Interviewer: The target is the replicative DNA helicase from Pseudomonadota: MKHERVVSPDLLREIRRQFRLDWAGHHGFPHWARVYRHGLYVGRAVGADLRVVELFAFLHDSQRENEYTDPEHGSRAAHYACWLRSKGRFELDAPALDLLVAACQGHSDGHQLADPTVMACWDADRLDLGRVGIRPDPRRLCTVPARDPGYLARAWRGGVAHRDRIHRMER

The starting nanobody, numbered sequentially along its chain, is: QLQLVESGGGLVQAGGSMRLSCAASGSITGAILGWHRQAPGKQRELVAAIIPKNPLYDDSVKGRFTISRDNTKNTVYLQMNSLKVEDTAVYYCARLELRNYILYEYWGQGTQVTVSS

Backbone model:
Amino acid sequence: MKHERVVSPDLLREIRRQFRLDWAGHHGFPHWARVYRHGLYVGRAVGADLRVVELFAFLHDSQRENEYTDPEHGSRAAHYACWLRSKGRFELDAPALDLLVAACQGHSDGHQLADPTVMACWDADRLDLGRVGIRPDPRRLCTVPARDPGYLARAWRGGVAHRDRIHRMER
Amino acid sequence: QLQLVESGGGLVQAGGSMRLSCAASGSITGAILGWHRQAPGKQRELVAAIIPKNPLYDDSVKGRFTISRDNTKNTVYLQMNSLKVEDTAVYYCARLELRNYILYEYWGQGTQVTVSS
């Protein structure tokens, strides 16, 4: 089945206008783009709703207030997703919106069992941990595709490359 | 049980200003709060939200309305400026809460805002 894109350039501009952190920082747009790519990889393999996977990628950290401990950012992202949906910024039926809310709210809580769509979202995010210097641990991932050793190695390198670029810019 | 009580509504001329208040019976620290409105014969619509420090506005009120909160008074406000006749509605305060990945909404009783030309 073809994945129909749900995140428009206008939606991205709206998200950027309210994003409080560095757009290219550890939790900004380059991270979101990699989460989307990981989410497509995992999501296709497990039959996830790719609309939810895409929206999660660009929304899950959109309400962060800092680059460190921020335990409620998932709940804030879930509420922001509901706001955007209520204003017609994207289209999603009620069951799929529930999956997006669950994915956003729980994405940093260490859970490993949920609907396949939600698990694909969580794995997509965890596969990018190299951006903060953490090697993704297959024992903390939810799905078989995410645990593939070759993919894990590539995901690690992509995240570390982003972290290293940020550190060079901070000098 | 959390209760939300709106106040500050009434009659105002077009171009005027009005401030709505929503007093909560318990702490609102960290809470997600919003204002909805329902005009006669229309569906209720979300016009402003605060998450929990990030204000968001419907396009029809952006630049004219300001949502704010005072956690020490457990109160959320809606400052409405440059009011138009089409802003006439019952305004409801709402709290949004996620429990076990389900979104719950808790509502106040509403306060009438009438904008005359």

Designer: None of these binders has been made or tested, so structures and outcomes alike are predictions.

Interviewer: What happens in the first step, with binder mutations I32M and L98V?

Designer: I32 in CDR1 rests on target H79. L98 in CDR3 contacts target S75, H79, V101 and Q105, with a backbone hydrogen bond to Q105. The pair ranks better and becomes the incumbent, the best design so far. M32 also reaches target W83, V98 gives up only S75, and binder L96 gains target C82, although some polar contacts disappear elsewhere. Improved nonpolar packing may be responsible, but neither mutation can be credited alone.

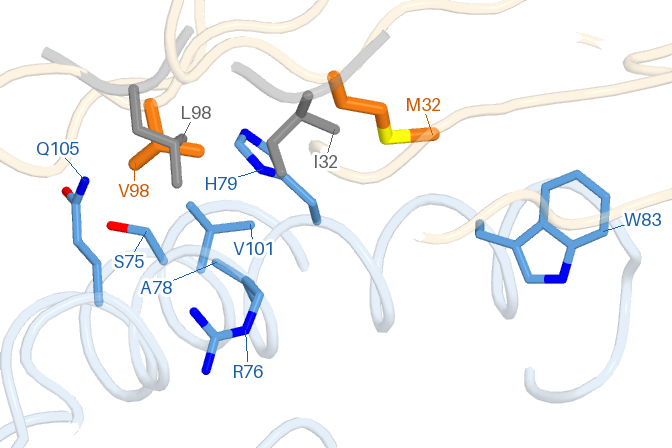
I32M and L98V near target H79, W83, V101 and Q105, with old side chains gray, new ones orange and target residues blue. Throughout, dashed lines are the polar contacts of just the one model drawn; the text follows the consensus of the predictions, so the two can differ.

Interviewer: What about A49W?

Designer: A49 in CDR2 sits against target W83. The mutation ranks far worse, and no reliable complex is predicted. There is probably too little room for tryptophan where a methyl group fits.

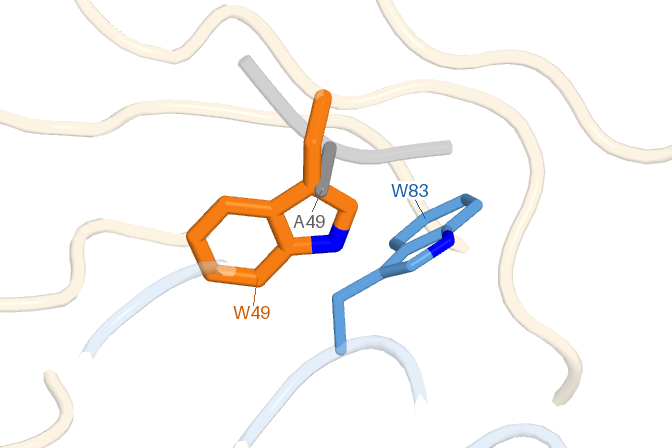
A49W beside target W83.

Interviewer: And L103W?

Designer: L103 in CDR3 touches target C82. This change is computed to be unfavorable. W103 adds target H79, but binder L96 loses C82, and binder Y101 loses target G106 and its backbone hydrogen bond to Q105. The larger ring seems to displace its neighbors.

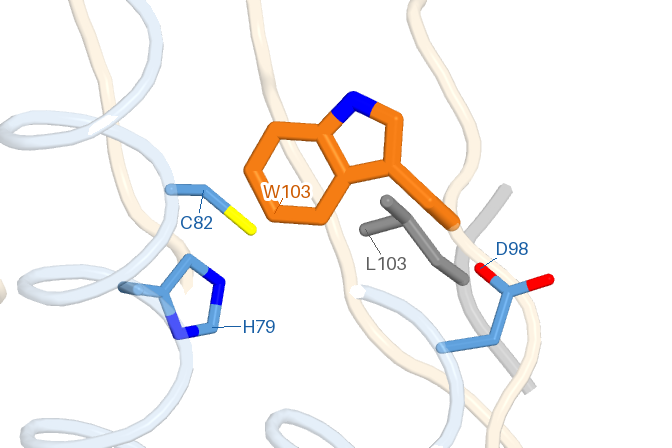
L103W with target H79, C82 and D98.

Interviewer: How does L56V fare?

Designer: L56 in CDR2 lies against target Y80 and W83. Valine ranks far worse, leaving the nanobody's placement uncertain. A shorter side chain may fail to span those aromatic rings.

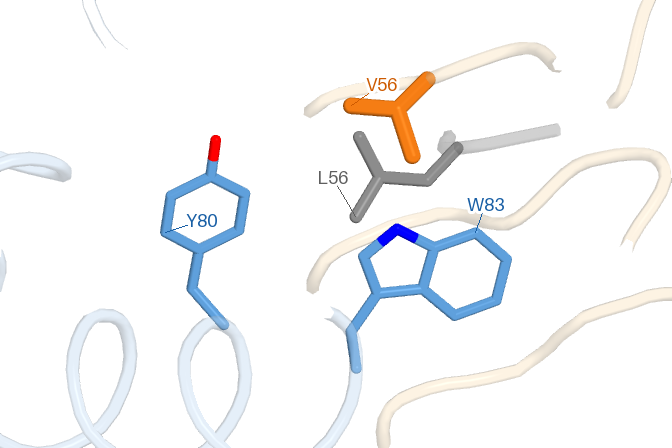
L56V beside target Y80 and W83.

Interviewer: What does I51Y do?

Designer: I51 in CDR2 nestles among target R76, H79 and Y80. The swap is computed to be strongly unfavorable. It yields no trustworthy arrangement to inspect, but a long, rigid ring plausibly cannot fit against this stretch of helix.

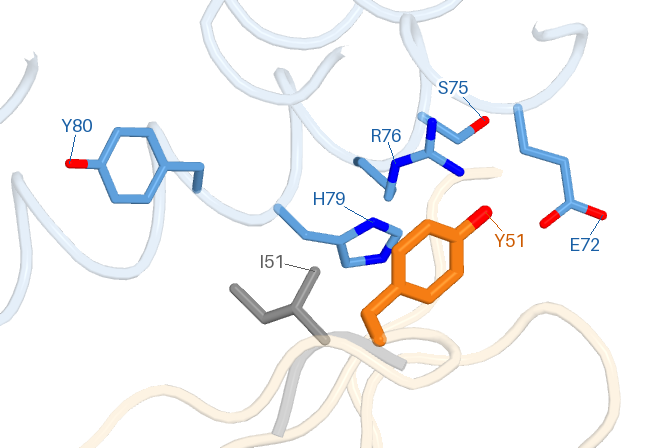
I51Y near target R76, H79 and Y80.

Interviewer: And Y101W?

Designer: Y101 in CDR3 contacts target A102, Q105, G106 and H111, with hydrogen bonds to D109 and H111 and a backbone one to Q105. Tryptophan ranks far better and joins the incumbent. It keeps the packing and the backbone bond, drops the other hydrogen bonds, and reaches target W122. The broader ring probably buries enough extra surface to outweigh the lost polar contacts.

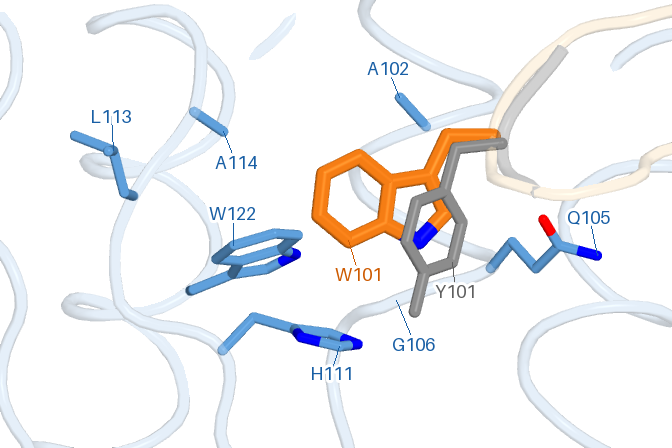
Y101W among target A102, Q105, G106, H111 and W122.

Interviewer: What comes of K53R with N54S?

Designer: In CDR2, K53 forms a salt bridge with target E65, while N54 only grazes target R20, Q63 and E65. Together the mutations rank far worse. R53 keeps the bridge and S54 hydrogen bonds to R20, but binder P52 leaves target R76 and binder L96 leaves target C82. The lost packing may outweigh the new bond, though the mutations' effects cannot be separated.

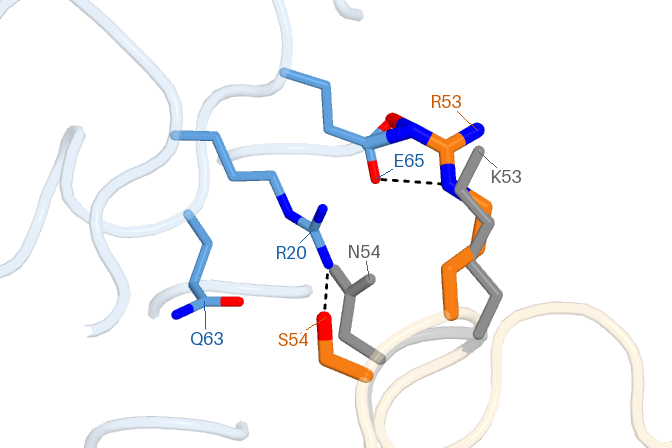
K53R and N54S with target R20, Q63 and E65.

Interviewer: How about I102K?

Designer: I102 in CDR3 has no consistent contact with the target. The ranking is essentially unchanged, so the incumbent stays. Lysine finds no steady partner either, suggesting an exposed position. Binder V98 gains contact with target A78 and a backbone hydrogen bond to H79, without evident benefit.

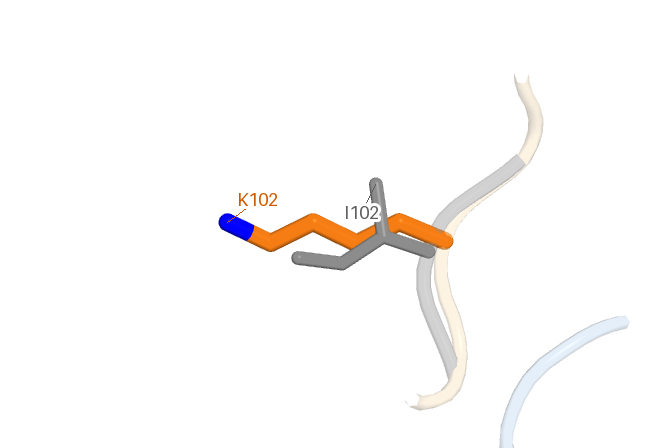
I102K, with no target residue close enough to show.

Interviewer: What happens with A49M?

Designer: The incumbent still has alanine against target W83. Methionine is computed to be strongly unfavorable, with no dependable placement on the target. Since a flexible chain fares badly just as tryptophan does, size is the likely problem.

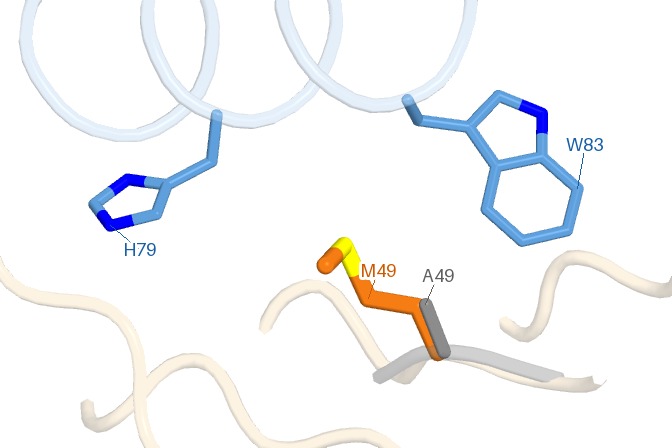
A49M near target H79 and W83.

Interviewer: And Y57N together with L96Y?

Designer: Y57 in CDR2 just brushes target W83. L96 in CDR3 contacts target C82 and makes a backbone hydrogen bond to H79. This step ranks far worse, and its predicted complex is unreliable. Tyrosine might crowd the helix, or losing Y57 might unsettle CDR2, but neither effect is isolated.

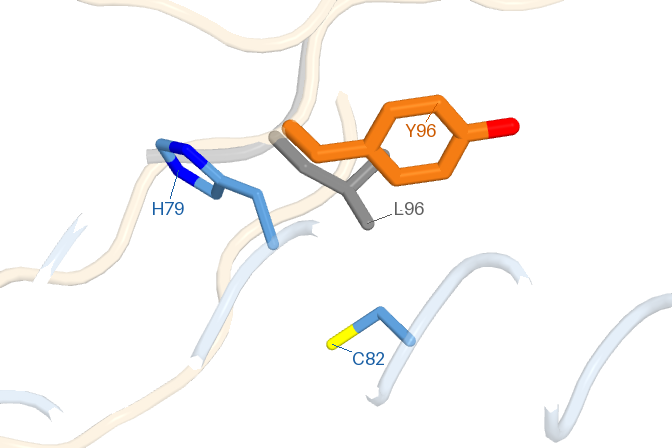
L96Y beside target H79 and C82.

Interviewer: What does L56W do?

Designer: L56 still spans target Y80 and W83. Tryptophan ranks far worse and gives no convincing bound model. With both a smaller and a larger replacement disfavored, the site appears to need leucine's particular size and shape.

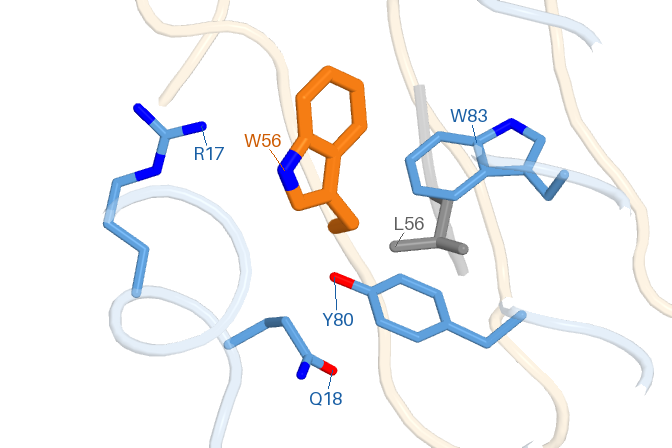
L56W with target R17, Q18, Y80 and W83.

Interviewer: How does P52D fare?

Designer: P52 in CDR2 leans on target R76. The mutation is computed to be favorable and is carried forward. The contacts do not explain why: D52 lies near the like charge of target E65, while binder M32 loses target W83 and binder V98 loses target H79. Attraction to R76 is conceivable, but this model shows no such salt bridge.

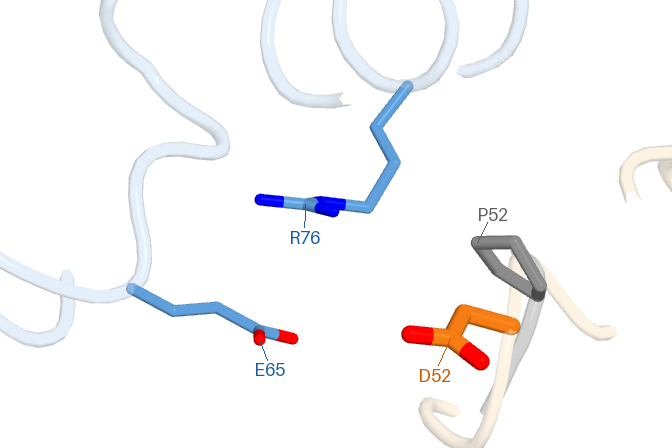
P52D near target E65 and R76.

Interviewer: What about Y57I with V98Y?

Designer: Y57 has only a glancing contact with target W83. V98 rests on target V101 and Q105, with a backbone hydrogen bond to the latter. The combination ranks far worse. I57 remains peripheral, while Y98 contacts target H79, C82 and V101 and leaves Q105. Binder W101 also loses its packing and backbone bond with Q105, and binder L96 its backbone bond to H79.

New polar contacts, including a salt bridge from binder D52 to target R76, do not compensate. A displaced CDR3 is the likely cause, although Y57I may contribute.

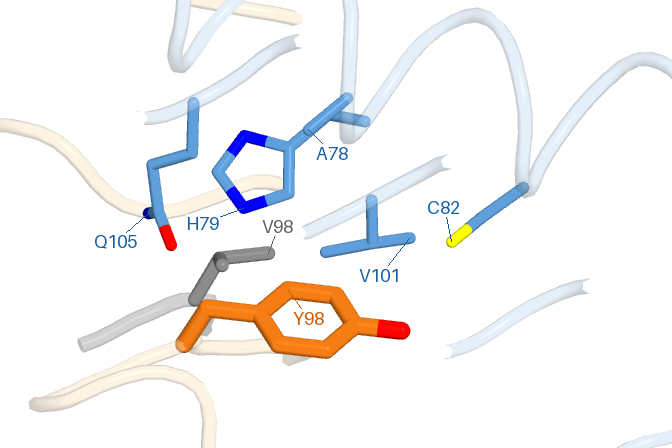
V98Y among target A78, H79, C82, V101 and Q105.

Interviewer: And N100H?

Designer: N100 in CDR3 skims target Q105. The result is computed to be about neutral, and the incumbent keeps asparagine. Histidine makes equally little contact, so the position probably contributes little.

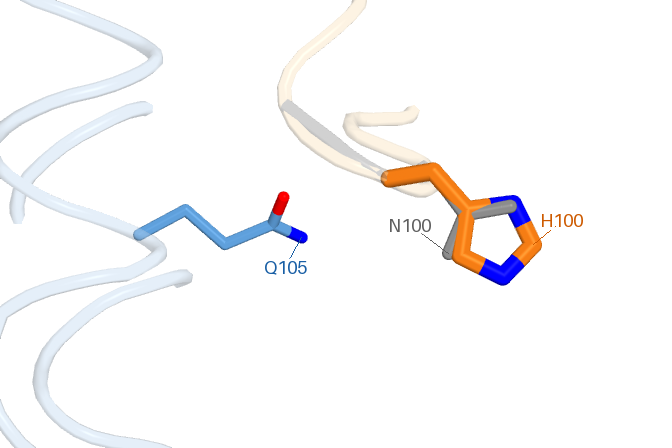
N100H beside target Q105.

Interviewer: What happens with A31Y?

Designer: A31 in CDR1 scarcely reaches target H79. Tyrosine ranks worse. Its contact with H79 is just as faint, and binder V98 gains target A78 and H79, so the contacts offer no clear reason for the decline.

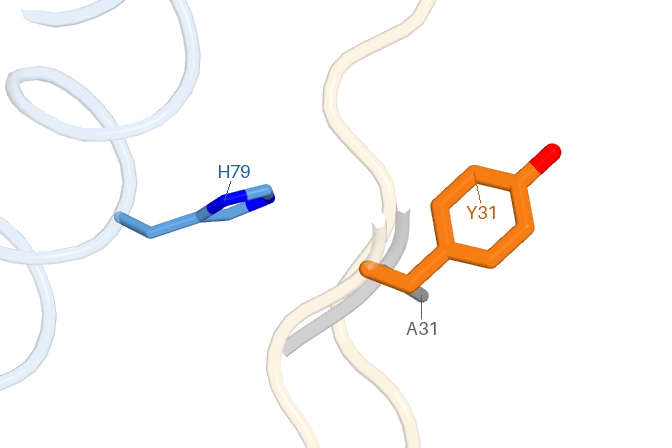
A31Y beside target H79.

Interviewer: Which design ranks best overall?

Designer: The one carrying I32M, P52D, L98V and Y101W. It ranks far better than the start, and its interface is predicted with confidence. Its sequence is: QLQLVESGGGLVQAGGSMRLSCAASGSITGAMLGWHRQAPGKQRELVAAIIDKNPLYDDSVKGRFTISRDNTKNTVYLQMNSLKVEDTAVYYCARLEVRNWILYEYWGQGTQVTVSS

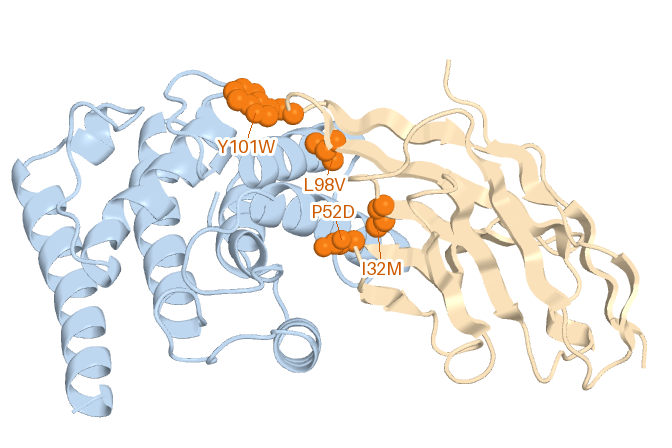
The whole final complex, with the target pale blue, the binder pale orange and side chains that differ from the start as orange spheres.

Interviewer: So what does this target want from a binder?

Designer: The predictions favor closely fitted nonpolar side chains along the target helix bearing H79, Y80, C82 and W83. On the binder, that means a small alanine at 49, isoleucine at 51 and leucines at 56, 96 and 103, with M32 and V98 favored as a pair. Binder L46 contacts target W83 and binder D58 forms a salt bridge with target K87, though neither is varied here.

A large aromatic ring is favored at binder position 101, where tryptophan reaches target W122. Aspartate is preferred to proline at 52 for unclear reasons, while 100 and 102 tolerate the replacements tried.

The predictions disfavor extra bulk at binder positions 31, 49, 51 and 103, and either shrinking or enlarging 56. They also suggest preserving CDR3's backbone hydrogen bonds to target H79 and Q105, and not counting on new contacts elsewhere to replace them.